The starting design is a 76-residue helical minibinder that lies across the strands of an RHS repeat domain-containing protein from Vibrio parahaemolyticus.

Starting design: MRRLTFREDVRFLAESGDNEELLMAVLAVFLAERILREEGELEPDEEDDPETVEMAERLLAAALAGGPVRSHLADD

Target: IVTLASGHQYRFEQKDDRWLAKQVRNGTFSTFQLQYSRNHRLIEIAYNKRPVLECQYDKQGRLVELLNAKSQKVLTTYTYDEHDDLVSATNHLGLKEQYQYRGHLIVKRVRPTGFTHYFEWDGEGANAKCIRNVGDAGI

This is the structural model for those sequences.
């Protein structure tokens, strides 16, 4: 069991050499159940056994939709490029953010308003450090 | 004291690099709790601001795709 600063307690179970969070408690009366596909992808979260959040994936196993499990309302949709990098996220109001990458590191984030954040990195790969983070007009 | 606790946990886990399944669970549970708060089943939370919700939705997709979640935290 892992307890975070928020007080949430995460219970893991091992499946096929992977540790998956299967139950999360947040106080005495709030228990979440996490359900996974055979491929160990999260497909649903239930609150006290009532479904709340649902995840849908494409054929490549990438998350493409989040849904309210009860209403089946789509909360967010996602698209990806050929490098499996997330290139857009669109909320339930149709407001879209867009992202661009260099070497799998984000270099541009465009908000629905068009306001753009730019990022520079001191190298490539997992150990690169972000050395510049600025918005339009130097913000 | 609850203010920024979700953001603090997310940043810590993303930067440590060894907690991908825990980070995914933290993000997904946050979004489930947001649904419950909108339905009135949980108390309002200061971290339900639109910027924090958008971050959670973005990071969850990145984490599940196996992409560099840390790169997306440079914005926050």
């Amino acid at each position: 069991i892992v307890t975070l600063a928020s007080g949430h307690q995460y219970r893991f179970e091992q499946k096929d050499d992977r540790w998956l969070a299967k139950q999360v408690r947040n106080g005495t009366f709030s228990t979440f159940q996490l359900q996974y596909s055979r491929n160990h992808r999260l497909i649903e979260i239930a609150y006290n056994k009532r479904p709340v959040l649902e995840c849908q994936y494409d054929k490549q196993g990438r998350l493409v939709e989040l849904l309210n499990a009860k209403s089946q309302k789509v909360l967010t949709t996602y698209t990806y490029d050929e490098h499996d990098d997330l290139v857009s996220a669109t909320n339930h109001l149709g407001l879209k953010e867009q992202y661009q990458y260099r070497g799998h590191l984000i270099v541009k984030r465009v908000r629905p308003t068009g306001f753009t954040h730019y990022f520079e990195w001191d190298g490539e790969g997992a150990n690169a450090k972000c050395i510049r983070n600025v918005g339009d007009a130097g913000i | 004291m609850r203010r920024l606790t979700f953001r603090e946990d997310v940043r810590f886990l993303a930067e440590s690099g060894d907690n991908e399944e825990l980070l995914m669970a933290v993000l997904a549970v946050f979004l489930a709790e947001r649904i419950l708060r909108e339905e009135g089943e949980l108390e309002p939370d200061e971290e339900d601001d639109p910027e924090t919700v958008e971050m959670a939705e973005r990071l969850l997709a990145a984490a599940l795709a196996g992409g560099p979640v840390r790169s997306h935290l440079a914005d926050d």

All structures and binding effects described here are computed, and none has been measured.

Binder helix 2 lays hydrophobic side chains along target Y10, F32, I45 and Y47. Helix 3 crosses target L63 and Y78 and approaches the charged group of E97, R109 and R111. Helix 4 reaches target Y101, F119 and W121. All mutations are in the binder, and each mutant is built on and compared with the best design so far.

The first mutant, E39→H, E57→T and A65→E, leaves predicted binding essentially unchanged. H39 gives up a salt bridge to target R50. T57 loses the hydrogen bond to target T76 but keeps the backbone bond to Y78, while E65 settles against target R62 and Y80. Gains and losses may cancel, and the starting design stays.

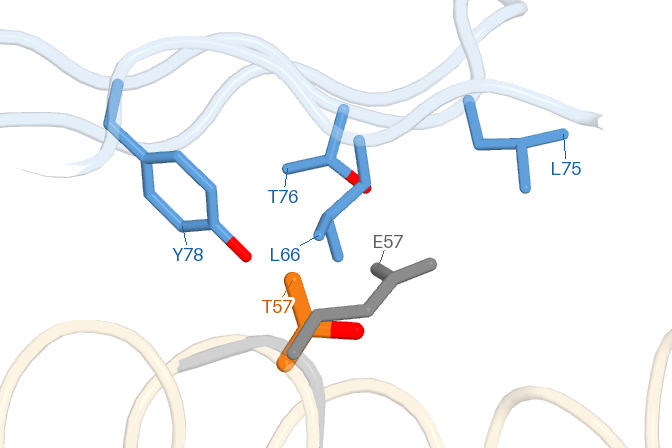
E57→T beside target L66, L75, T76 and Y78, with the old side chain gray, the new one orange and target residues blue. These views use one predicted model apiece and draw its polar contacts as dashes; some don't hold up in repeat predictions, and the text doesn't count them.

With D9→Y and E51→Q, the predicted effect is positive. D9 touched only target L4, whereas the larger tyrosine also covers target A5 and hydrogen-bonds to its backbone. An aromatic ring plausibly suits this nonpolar patch better than a carboxylate. Q51 drops a salt bridge to target R111, so that pair appears dispensable. Neither mutation is tested alone, and both are carried forward.

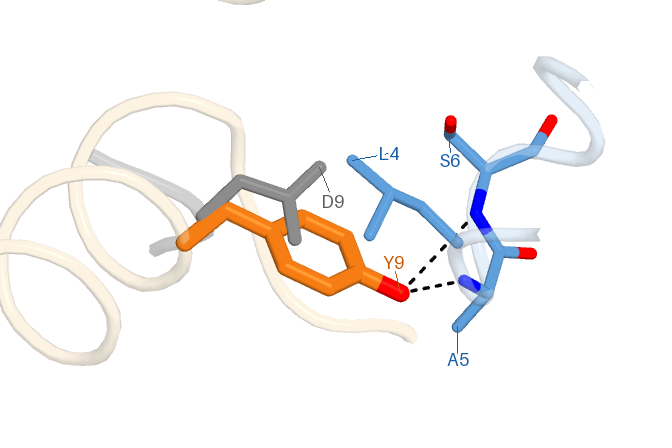
D9→Y with target L4, A5 and S6.

Adding A28→L, E33→Q and E54→Q makes no clear difference in silico. Leucine fills out a hydrophobic patch of target L42, I45, L53 and C55 that alanine only grazed. However, Q33 loses hydrogen bonds to target H8 and N26, and Q54 leaves both an attraction to target R109 and a repulsion from E97. Added packing may offset lost polar contacts. None is kept.

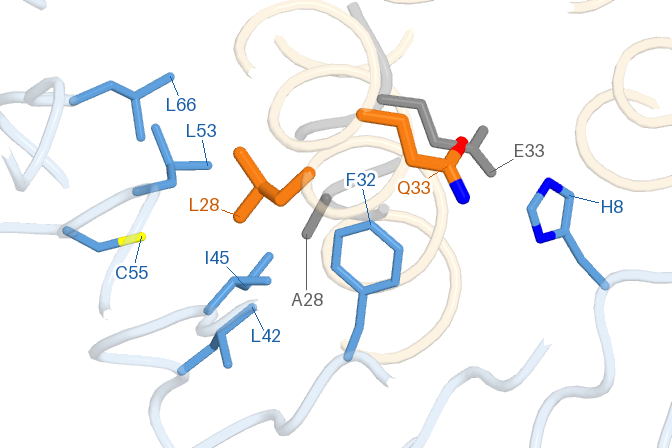
A28→L and E33→Q among target H8, F32, L42, I45, L53 and C55.

The pair E57→Y and H72→Y is predicted to bind worse. Y57 trades the hydrogen bond to target T76 for nonpolar contact with L66 and L75. Y72 keeps histidine's bond to target Y101 and adds one to the L86 backbone, but leaves Y99. The new contacts look reasonable and do not readily explain the decline.

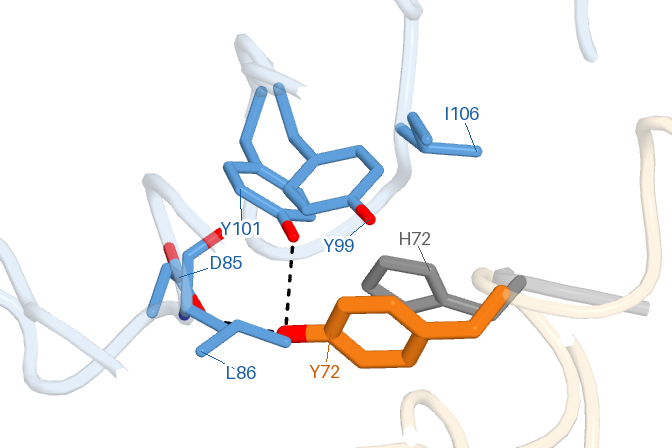
H72→Y near target L86, Y99 and Y101.

L42→F, E57→D and R58→F together underperform badly in silico. Aspartate, a carbon shorter than glutamate, loses the hydrogen bonds to target T76 and Y78. F58 remains against target Y99 and removes a like-charge approach to R109, while F42 adds target F32 to its contact with Y47. Binder A61 also loses target L86, so a loosened helix 3 may be the cost.

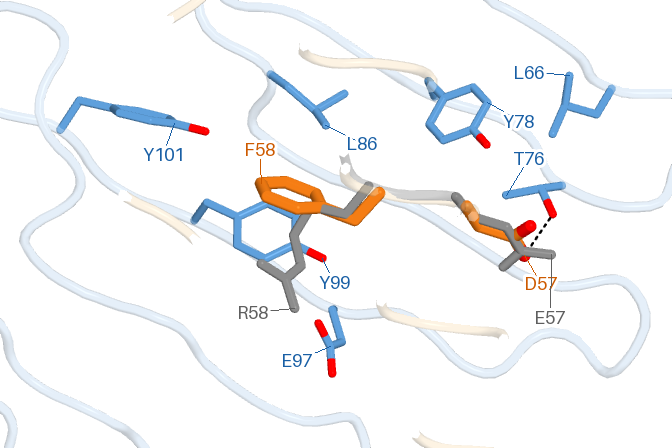
R58→F and E57→D with target T76, Y78, E97 and Y99.

The combination R70→Q and S71→W is inferior by the score. R70 donated hydrogen bonds to the backbone of target A126 and A128, and glutamine finds no lasting partner. Tryptophan lies against target Y99 and I106 but forfeits serine's bond to the I106 backbone and its place by W121. Binder H72 loses target Y101 too, suggesting that the bulky ring displaces helix 4.

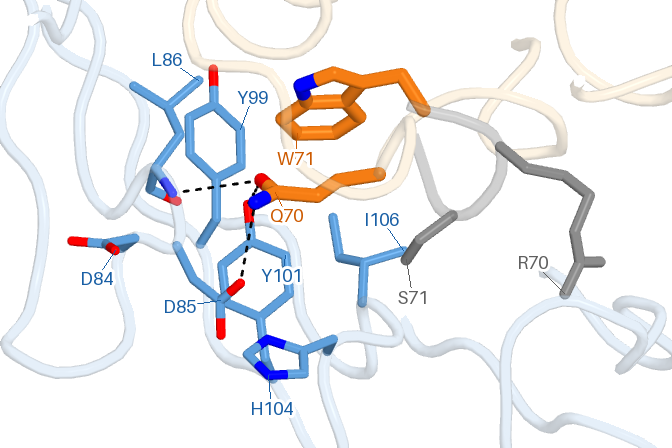
S71→W and R70→Q near target Y99, Y101, H104 and I106, with the old binder laid onto the new pose.

For M24→W, E57→D and A74→F, the predicted effect is negative. W24 makes only glancing contact where methionine rested on target Y36 and L42. D57 holds target T76 this time but again lacks the backbone bond to Y78. Alanine 74 nestled among target F119, W121 and C130 with a backbone bond to N133; phenylalanine abandons all of them for Y99, probably for lack of room.

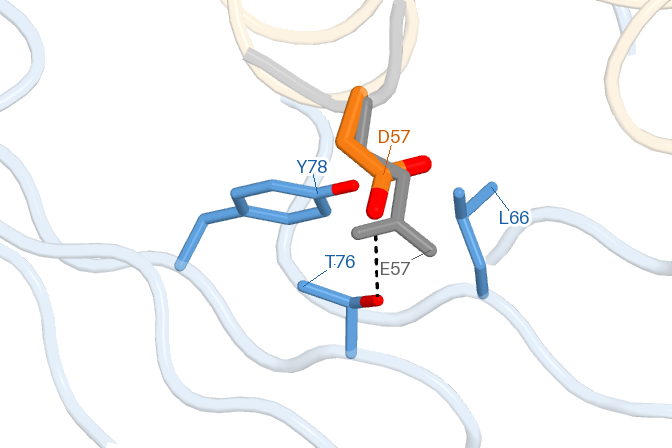
E57→D beside target L66, T76 and Y78.

A mutant carrying L22→E, L59→A and L64→S is predicted to bind better. S64 gives up leucine's contact with target Y57 and hydrogen-bonds to the L63 backbone. E22 shifts from target V2 and Y10 toward W19, keeping F12, and position 59 has no stable target contact before or after. Elsewhere, binder R3 and L4 engage the target's first strand and A5, including a backbone hydrogen bond. These polar contacts may outweigh the lost hydrophobic ones. All three mutations join the best design so far.

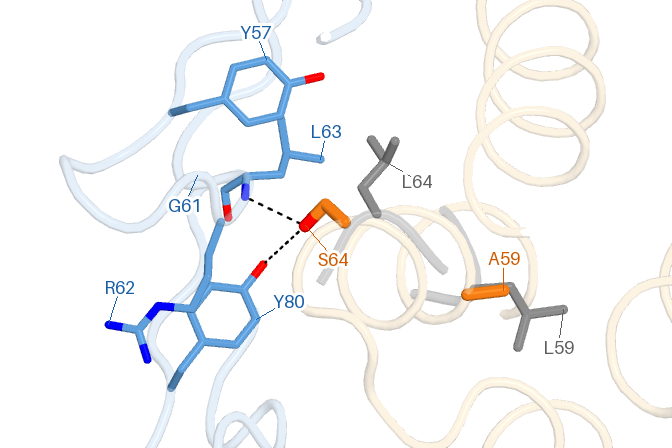
L64→S and L59→A, with target Y57, G61, R62, L63 and Y80.

L42→I with the reversion S64→L underperforms in silico. Isoleucine touches target Y47 just as leucine did. L64 regains target Y57 but cannot make the hydroxyl's bond to the L63 backbone, and the contacts of binder R3 and L4 disappear. This points toward serine at 64, although the change at 42 could contribute.

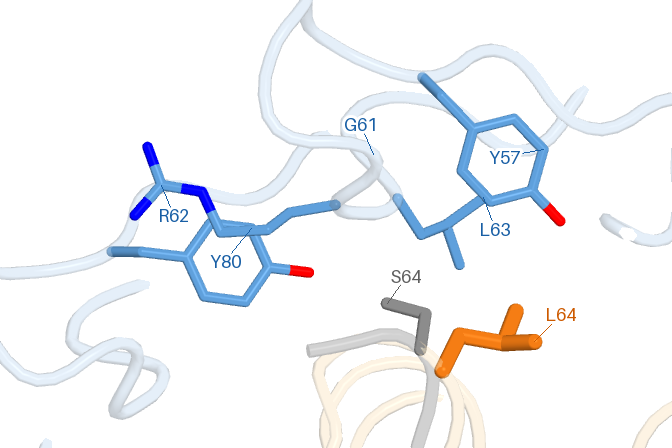
S64→L against target Y57, R62 and L63.

The predicted effect of M24→L, S64→N and A74→F is strongly negative. L24 loses methionine's contact, by now with target Y57. N64 bonds to the backbone of target G61 instead of L63, so polarity alone may not replace serine. F74 stays by target W121 and C130 but again loses F119 and the bond to N133, consistent with a site sized for alanine.

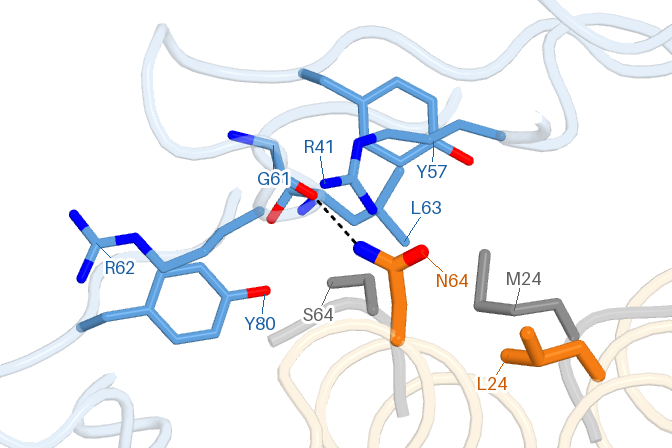
S64→N and M24→L with target R41, Y57, G61 and L63.

Combining E22→N, L42→V and H72→Y gives a design that is inferior by the score. N22 keeps target F12 but loses W19, and the smaller V42 still meets target Y47. Y72 again bonds to target Y101 and the L86 backbone, this time retaining Y99. Both mutants with this tyrosine fall behind despite its added contacts, though it is never the only change.

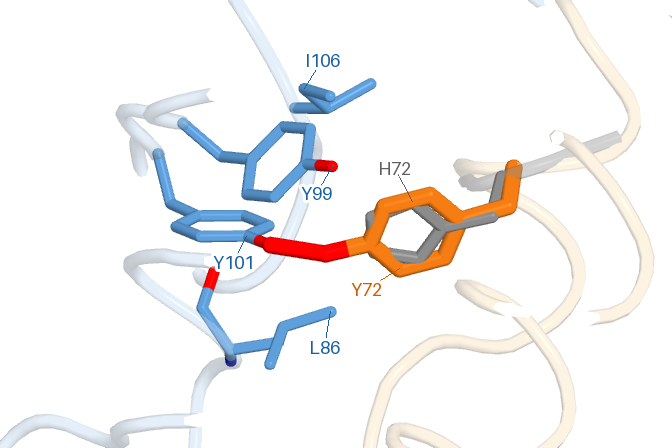
H72→Y among target L86, Y99, Y101 and I106.

L42→T, A61→V and A65→Y are together predicted to bind much worse. T42 stays on target Y47. V61 adds target L63 but loses alanine's backbone bond to Y80, while Y65 reaches the backbone of target D84 and L86. Binder E57 loses its backbone bond to target Y78. Larger side chains on this face may lift helix 3 off the sheet, and branched valine is also a poorer helix former than alanine.

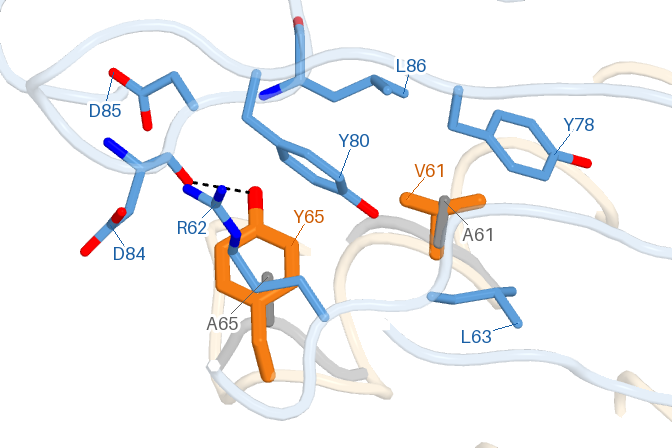
A65→Y and A61→V with target L63, Y78, Y80, D84 and L86.

E15→R with the reversions E22→L and S64→L has a negative predicted effect. Position 15 stays clear of the target. L22 exchanges target W19 for L4 and Y10, and L64 recovers target Y57 while losing the bond to L63. Binder R3 and L4 disengage once more. Restoring hydrophobic contact does not help here, which supports the polar pair at 22 and 64 without separating their roles.

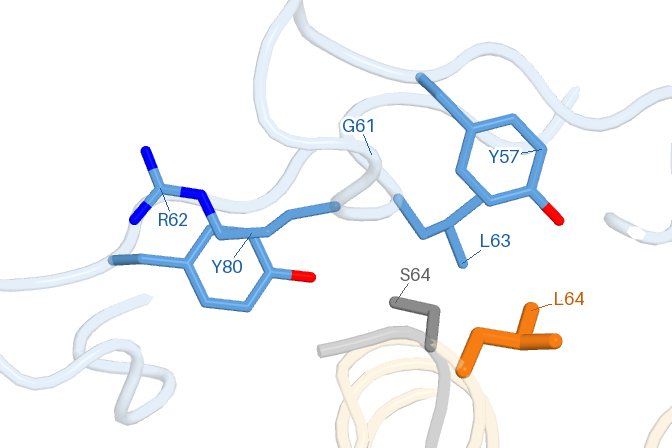
S64→L near target Y57, G61 and L63.

The double mutant R3→Y and R58→Y underperforms in silico. Y3 touches the same target T3, L4 and A5 as arginine. Y58 keeps target Y99, hydrogen-bonds to E97 and leaves R109, relieving a like-charge pairing. The contacts offer no clear reason for the loss, but neither aromatic tried at 58 appears in an improved design.

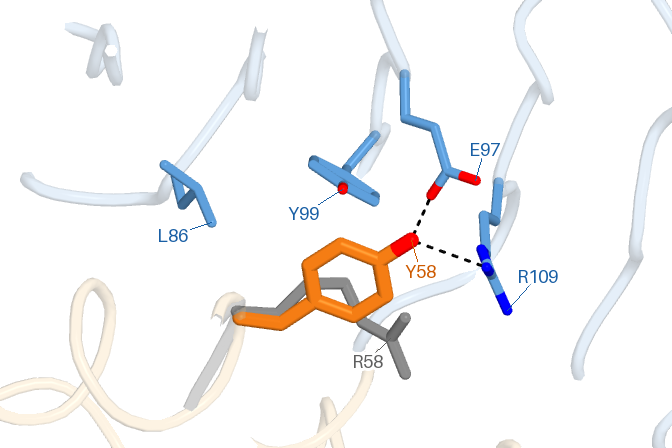
R58→Y with target L86, E97, Y99 and R109.

Y9→L, V26→A and E54→P prove far inferior by the score. L9 keeps target L4 but loses V2, and A26 scarcely reaches target Y10, where valine sat firmly. P54 removes salt bridges to target R109 and R111. Since glutamine also withdrew from this site without a net penalty, likelier causes are proline's distortion of helix 3 or thinner packing near the target's N-terminus, where binder R3 and L4 also let go.

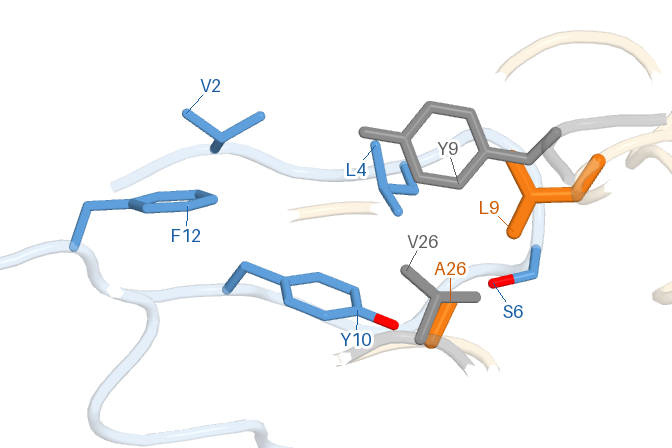
Y9→L and V26→A over target V2, L4, Y10 and F12.

The charge reversals E39→K and E54→R are about neutral for predicted binding. K39 loses a hydrogen bond to target N68 and sits near the like-charged target K70. R54 trades salt bridges with target R109 and R111 for one with E97, which binder R58 now pairs with too. This mixed patch seems able to accommodate either charge. Neither mutation is kept.

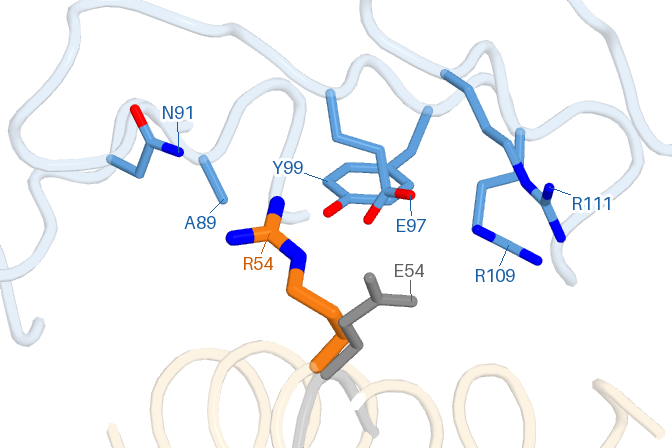
E54→R facing target E97, Y99, R109 and R111.

The best design overall carries D9→Y, L22→E, E51→Q, L59→A and L64→S. It is predicted to bind far better than the starting design, and its interface is modelled with confidence.

Final design: MRRLTFREYVRFLAESGDNEEELMAVLAVFLAERILREEGELEPDEEDDPQTVEMAERALAAASAGGPVRSHLADD

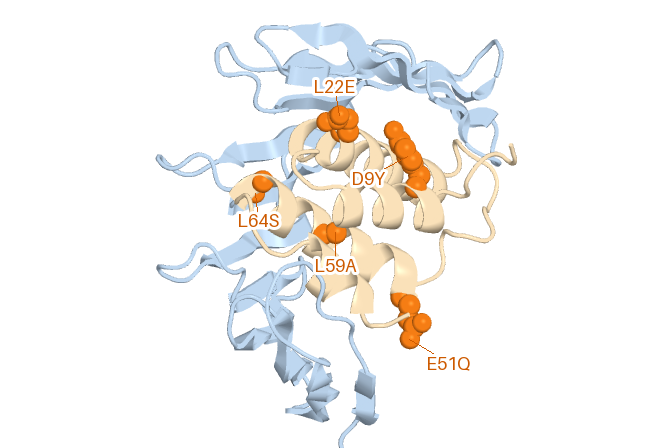
The whole final complex, with the target pale blue, the binder pale orange and side chains that differ from the start as orange spheres.

The predictions favor a binder with a hydrophobic helix 2 and small side chains where helices 3 and 4 lie close to the target. Because mutations always came in groups, each positional preference is an inference. Binder V26, V29, I35 and L36 cover target Y10, F32, V52 and Y47, and no replacement for L42 or M24 features in a gain. Tyrosine at binder 9 suits target V2 and L4, and glutamate at 22 is favored beside target F12 and W19.

On helix 3, the models favor keeping the backbone bonds from E57 and A61 to target Y78 and Y80, with serine at 64 bonding to the target L63 backbone. On helix 4, they favor R70 and S71 for bonds to the target backbone, H72 for target Y101, and alanine at 74 against target F119 and W121. Charge at binder 39, 51 and 54 appears negotiable.

The predictions argue against added bulk at binder 61, 71 and 74, aromatics at 58, tyrosine at 72, aspartate at 57, leucine at 64 and proline within helix 3. On this target, extra side-chain contact often fails to improve predicted binding, particularly when a backbone hydrogen bond is lost along the way.